# Editing a minibinder against a tail terminator

The starting design is a 91-residue minibinder that lays a three-stranded sheet against its target, a tail terminator protein. All structures and binding effects here come from computation, not experiment.

Target: MAQRLEFHNKLVEALGSRNVYFQPPESVQLTYPCIVYERSRADSKFGDNTNWMYTPRYSVTLISRNPDEPVLDVLADMPMSTFERHFVSHNLHHDVFNIYQGV

Starting design: SVAEAQNRVLSFKELAAVLKDIVKDMRKGGRPGWVNLFLYEKDGKTYVEFDLARRNPDSDNPHDFEWEDFDFEVTGVTEAALKALAKELNQ

Predicted complex (target, then binder):
């Protein structure tokens, strides 16, 4: 319990604001710059998974009108963080990272 | 209570009843946000994580949310059933 909330608070600290959203529905209006993140879904095939350690992986997206947000360096430097891609949509810069919440 | 529910293994019906009560109480206290349900396994047991986002009552910013998470051990719960429950809870 609370591993996601600890991770959430790390993202708030990295961003310097509370504009951090976990899997928001499309109806939620975002305030930019923001971080939107989501969890990998559990595999529905039980019994074939031999992973004894629970290490949640998150897809973390920074969304901003500014392509050079300082938080990008913080996200890149987080433990078990890998940059995935950058793209622009509706004049907003998206930078996507895959981050494992460590033990 | 939520604390009592966290001390035992819940069926889907018991889980749904608990989560509906939590959402009902959230809506009494202010503008509701949204919820997420996540089915996972850990140490040979099956759990549902219930993630709650609600508007921060101490903030004038309508996008400032408070976050609470609950984990319940469950049995006989599928992702399809949880998806339907999440849709109902977010209405």
């Amino acid at each position: 319990m609370a591993q996601r909330l600890e991770f959430h608070n790390k993202l708030v600290e990295a961003l310097g604001s509370r504009n951090v959203y976990f899997q928001p529905p499309e109806s939620v209006q975002l305030t930019y710059p923001c971080i939107v993140y989501e969890r990998s879904r559990a595999d529905s095939k039980f019994g074939d998974n031999t992973n004894w350690m629970y290490t949640p992986r998150y897809s973390v997206t920074l969304i901003s009108r500014n392509p050079d947000e300082p938080v990008l360096d913080v996200l890149a430097d987080m433990p078990m963080s890998t940059f995935e891609r950058h793209f622009v949509s509706h004049n907003l810069h998206h930078d996507v990272f895959n981050i494992y919440q460590g033990v | 209570s939520v604390a009592e529910a966290q001390n035992r293994v819940l069926s889907f019906k018991e889980l749904a009843a608990v989560l509906k009560d939590i959402v009902k109480d959230m809506r009494k206290g202010g503008r509701p946000g949204w919820v997420n349900l996540f089915l996972y396994e850990k140490d040979g047991k099956t759990y549902v994580e219930f993630d709650l986002a609600r508007r921060n009552p101490d903030s004038d910013n309508p996008h400032d949310f408070e976050w609470e998470d609950f984990d319940f051990e469950v049995t006989g719960v599928t992702e399809a059933a949880l998806k339907a429950l999440a849709k109902e809870l977010n209405q």

On the binder's first strand, W34 rests against target P24, P25 and V28, and both W34 and N36 hydrogen-bond to the backbone of target F22. The second strand points E49 and D51 at target R4, with E49 also reaching target R39. The third brings F65 and W67 against target Y21, while the preceding loop pairs D64 with target R18.

Each round edits the template, meaning the best design so far.

## Round 1: Q6N

Q6, in the binder's first helix, has no lasting contact with the target. The shorter amide ranks about the same, and the template stays. N6 makes no steady contact either, which probably explains the indifference.

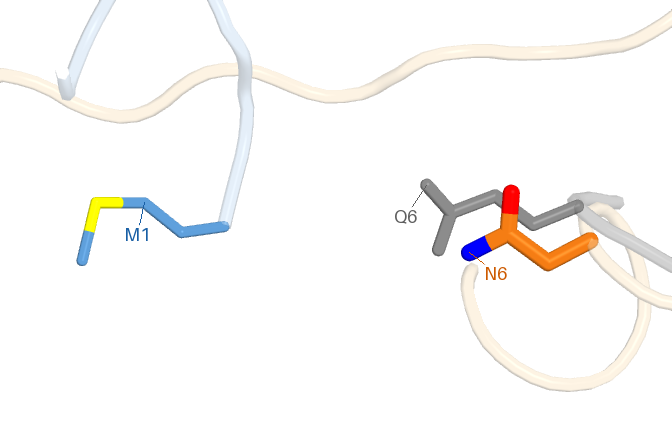
Q6N near target M1, with the old side chain in gray, the new in orange and the target in blue. Dashes in these pictures mark polar contacts in a single prediction; some don't hold up in repeat predictions, and the text doesn't count them.

## Round 2: D51E

D51, on the second strand, lies against target F22 and forms a salt bridge with target R4. With glutamate here, predicted affinity falls sharply. The variant has no reliable docked position. Since the charge is unchanged, the extra methylene may be too much for a closely fitted site.

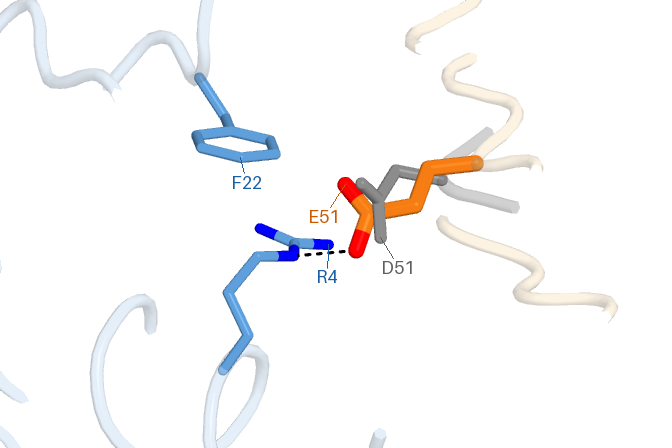
D51E beside target R4 and F22.

## Round 3: E49K, F65L and E79A

E49 pairs with target R4 and R39. F65 leans on target Y21 and hydrogen-bonds through its backbone to target R18, while E79, in the third helix, has no steady partner. The combination ranks far worse, and no convincing complex emerges. A lysine facing arginines is a plausible cause, though the edits cannot be separated.

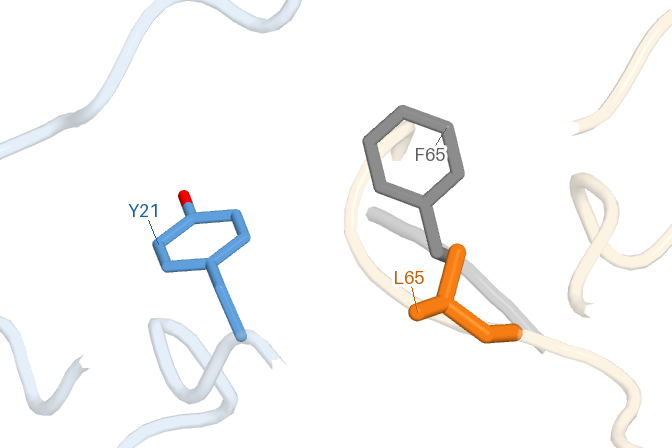
F65L beside target Y21.

## Round 4: W67E and D69E

On the third strand, W67 covers target H8, Y21 and F22 and hydrogen-bonds to that histidine. D69 pairs with target R4 and touches target L5. The variant is a better predicted binder and becomes the template.

E67 takes over the salt bridge to target R4 while staying against H8, and E69 settles on target A2 and L5. An acid at 67 may suit this basic patch better than a large ring, but either edit could carry the gain.

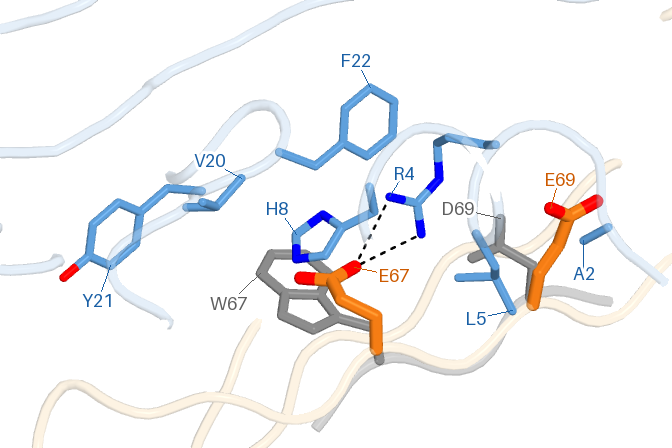
W67E and D69E among target A2, R4, L5, H8, V20, Y21 and F22.

## Round 5: N56D

N56, in a binder loop, only grazes target R18. Predicted affinity rises with aspartate, and the edit is kept. D56 makes a salt bridge to that arginine, so the likely benefit is a complementary charge added with almost no change in shape.

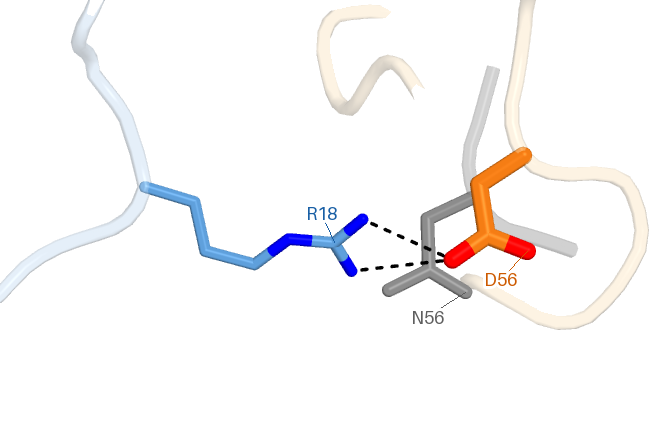
N56D beside target R18.

## Round 6: N36R

N36 sits against target F22 and Q23, hydrogen-bonding to the latter. The arginine variant is predicted to bind more weakly and is dropped. R36 still touches both residues, but its hydrogen bond goes to the backbone of target Q23. A compact, neutral amide seems to fit this spot better.

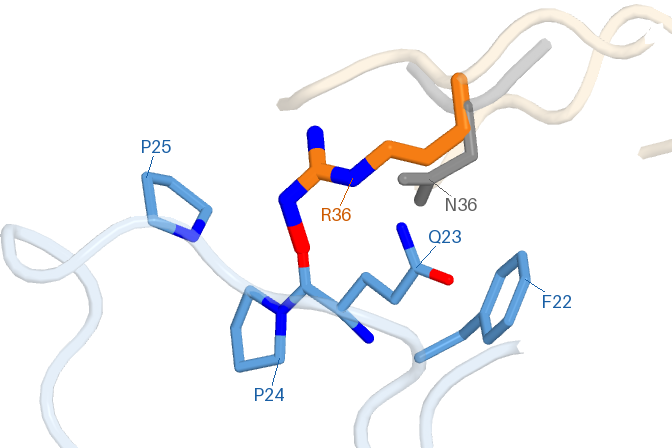
N36R with target F22, Q23, P24 and P25.

## Round 7: D51E and E67P

Both original acids pair with target R4, with D51 also touching target F22 and E67 target H8. The result is a much poorer predicted binder.

E51 keeps its contacts and adds a salt bridge to target R39. P67 rests on target L5 and H8 but cannot pair with R4, and binder N36 slips off target F22. Proline, lacking a backbone NH, may also disturb the strand, although D51E was already costly alone.

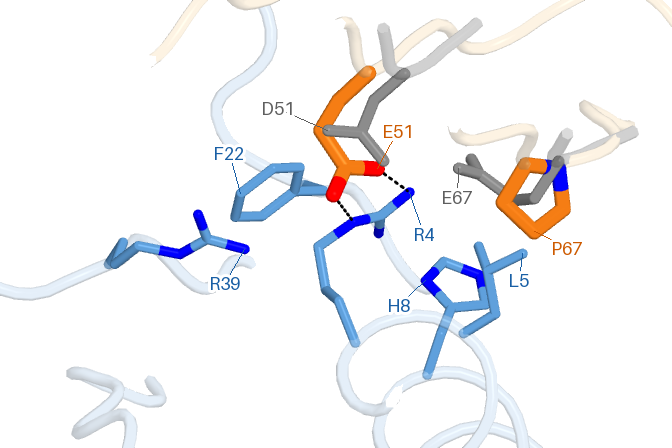
D51E and E67P with target R4, L5, H8, F22 and R39.

## Round 8: D56N and E67A

These edits neutralize D56, which pairs with target R18, and E67, which meets target R4 and H8. The variant ranks worse than the template.

N56 only brushes target R18, and A67 keeps just target H8. Elsewhere, binder F65 reaches target V28, and binder E68 and E69 gain hydrogen bonds with target R4. These apparently do not make up for the lost salt bridges.

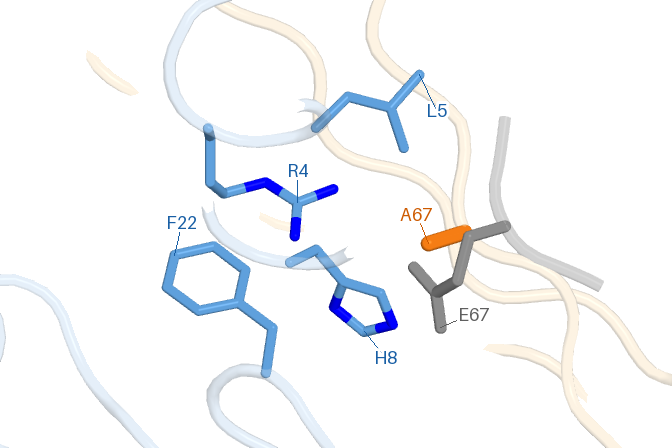
E67A with target R4, L5, H8 and F22.

## Round 9: N36M, F38D and Y40L

Along the first strand, N36 contacts target F22 and Q23, F38 lies on target F22 and R39, and Y40 skims target Y54. Predicted affinity falls steeply.

M36 retains target F22 but loses Q23, D38 pairs with target R39 and R41, and L40 hardly reaches target R39. Losing the amide's hydrogen bond may outweigh the new salt bridges, but no single edit can be blamed.

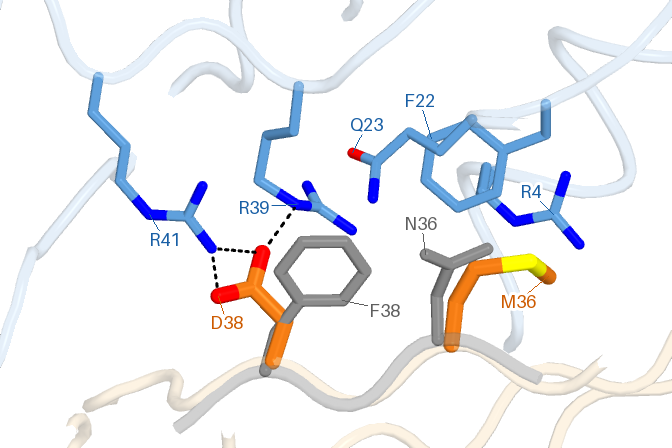
F38D and N36M with target R4, F22, Q23, R39 and R41.

## Round 10: F38L, E49L and L52M

F38 rests on target F22 and R39, E49 pairs with target R4 and R39, and L52, also on the second strand, has no steady target contact. This design is predicted to bind more tightly, so all three edits enter the template.

The new leucines make only glancing contacts, and M52 makes no lasting one. However, binder D51 now pairs with target R39, and binder E69 with target R4 and R39, while binder H63 stops resting on target Q29. Perhaps thinning a crowded acidic cluster lets the remaining acids engage better, though that edit is not tested alone.

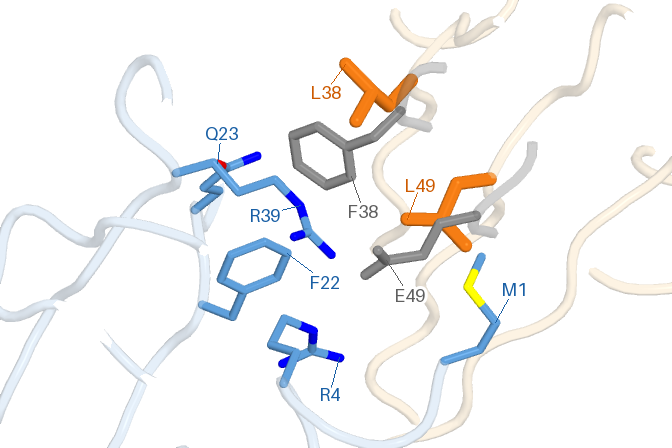
F38L and E49L with target M1, R4, F22, Q23 and R39.

## Round 11: W34K

W34 spreads across target Y21, P24, P25 and V28 and hydrogen-bonds to the backbone of target F22. The lysine variant is expected to be a far weaker binder. Its placement on the target is uncertain, probably because a thin, charged chain cannot replace a broad indole on this nonpolar surface.

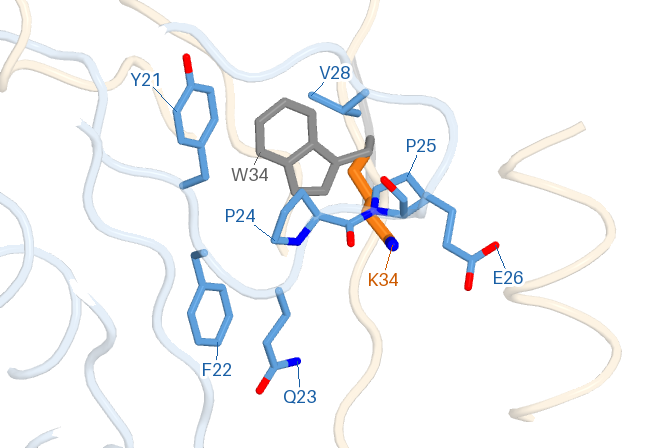
W34K laid onto the template's pose, with target Y21, F22, Q23, P24, P25, E26 and V28.

## Round 12: N36D, D64Y and E69L

N36 hydrogen-bonds to target Q23, D64 pairs with target R18, and E69 meets target R4, L5 and R39. Together the edits rank far worse, leaving no trustworthy complex to inspect. They remove a hydrogen-bond donor and the charges behind several salt bridges, any of which could matter.

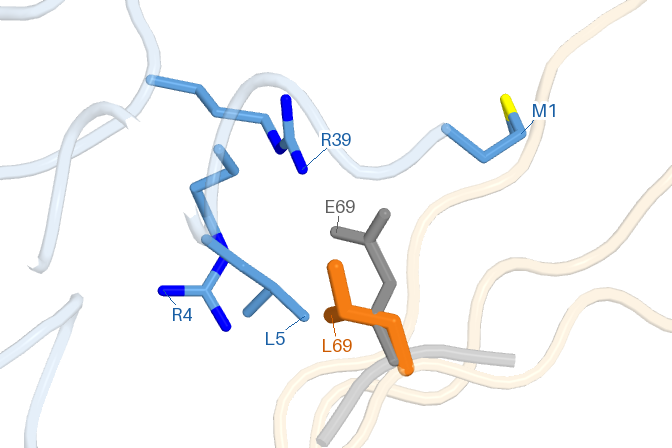
E69L laid onto the template's pose, with target M1, R4, L5 and R39.

## Round 13: N36Y, K42Y and D56N

N36 lies against target F22 and Q23, K42 on the same strand has no steady partner, and D56 pairs with target R18. The variant is predicted to bind much more weakly and cannot be placed reliably. D56N undoes an earlier gain, and a bulky ring at 36 may add to the cost.

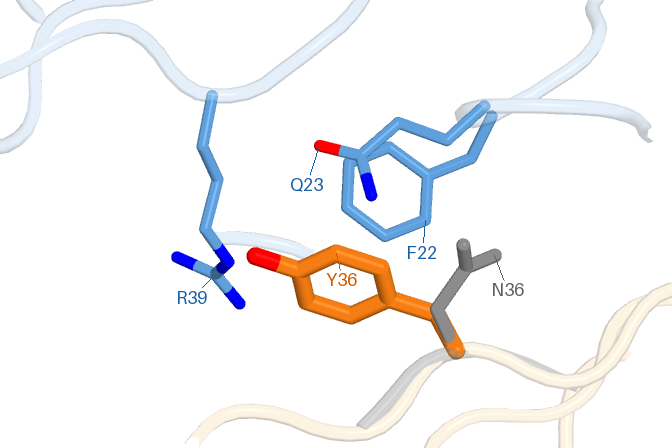
N36Y laid onto the template's pose, with target F22, Q23 and R39.

## Round 14: Y40H, D51E and D56Y

In this template, Y40 has no persistent contact, D51 engages target R4, F22 and R39, and D56 holds target R18. The edited design is a poorer predicted binder.

H40 finds target W52 and M53, and E51 keeps the salt bridges, but Y56 merely lies against target R18. Binder E69 also loses target R39, and binder N36 its bond to the backbone of target Q23. These polar losses probably outweigh the added packing.

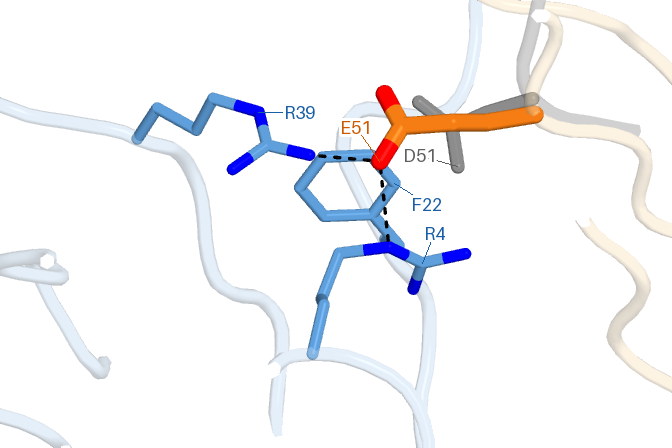
D51E with target R4, F22 and R39.

## Round 15: N36Q and L49K

N36 hydrogen-bonds to target Q23, backbone included, while L49 lightly touches target M1 and R39. The pair ranks far worse, with no well-defined binding mode. A longer amide may overshoot its partners, and lysine again brings positive charge near target R39. Either could be responsible.

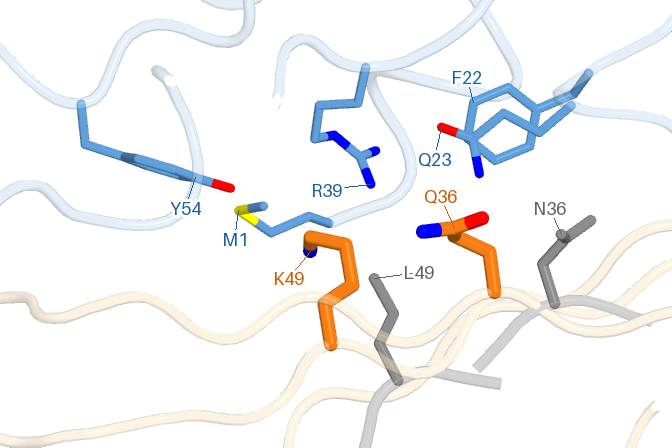
N36Q and L49K with target M1, F22, Q23, R39 and Y54.

## Round 16: E66A, E68H and D71P

On the third strand, E66 grazes target R18, E68 grazes target R4, and D71 has no steady contact. Predicted affinity rises, and the edits are carried forward. The new residues are just as peripheral as the old, so the contacts do not explain the gain.

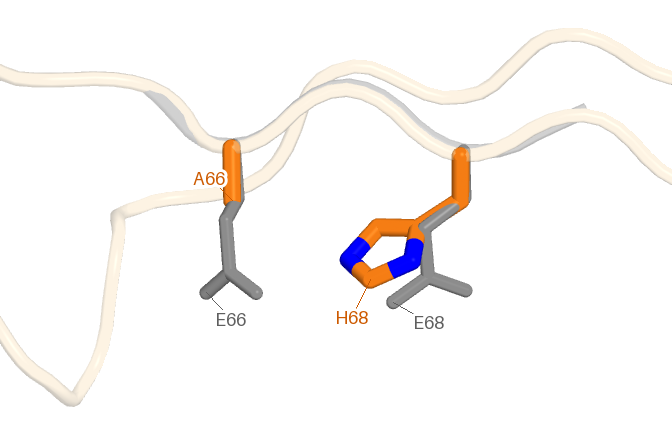
E68H and E66A, with no target residue close enough to draw.

## Round 17: D51E, S59Y and D64W

D51 pairs with target R4 and R39. In the binder loop, S59 just reaches target R18 and D64 forms a salt bridge with it. This variant is expected to be a much weaker binder, and the template stands. No dependable complex is found. D51E alone had a similar effect, so the share of the aromatic edits is unknown.

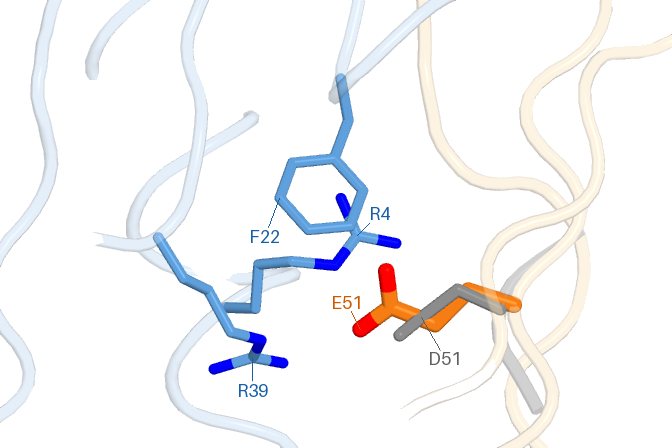
D51E laid onto the template's pose, with target R4, F22 and R39.

## The final design and what the target wants

The best design comes from round 16 and ranks far better than the start. It carries F38L, E49L, L52M, N56D, E66A, W67E, E68H, D69E and D71P, and its interface is predicted with confidence.

Final design: SVAEAQNRVLSFKELAAVLKDIVKDMRKGGRPGWVNLLLYEKDGKTYVLFDMARRDPDSDNPHDFAEHEFPFEVTGVTEAALKALAKELNQ

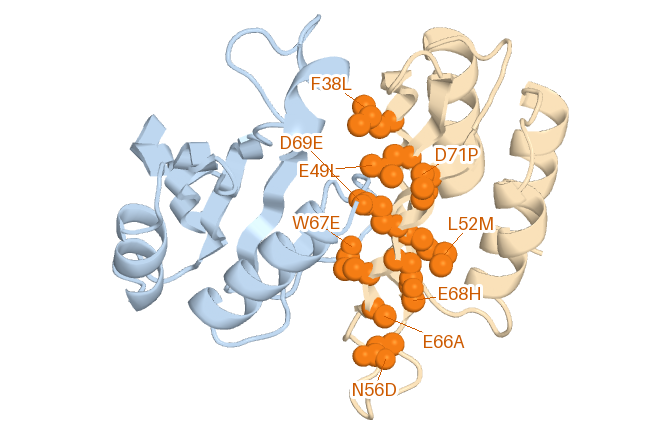
The final complex, with the target in pale blue, the binder in pale orange and side chains that differ from the start as orange spheres.

The predictions favor well-placed acids facing the target's arginines. Binder D51 and E69 pair with target R4 and R39, E67 with target R4, and D56 and D64 with target R18. Length appears to matter as well as charge, since every variant with glutamate at 51 ranks worse than its template.

Along target Y21 to V28, they favor a broad aromatic, tryptophan, at binder position 34 and a short amide, asparagine, at 36. Every variant replacing N36 ranks worse, though only arginine is tried alone. Binder L38, Y40 and L49 supply nonpolar packing around target W52 in the final model, but their separate contributions are untested.

The predictions argue against lysine at 34 and, on evidence from combined edits, against lysine at 49 or removing the acids at 64, 67 and 69. They also prefer aspartate to asparagine at 56. Negative charge is not needed everywhere, however, since the acids at 49, 66, 68 and 71 all disappear in designs that rank better.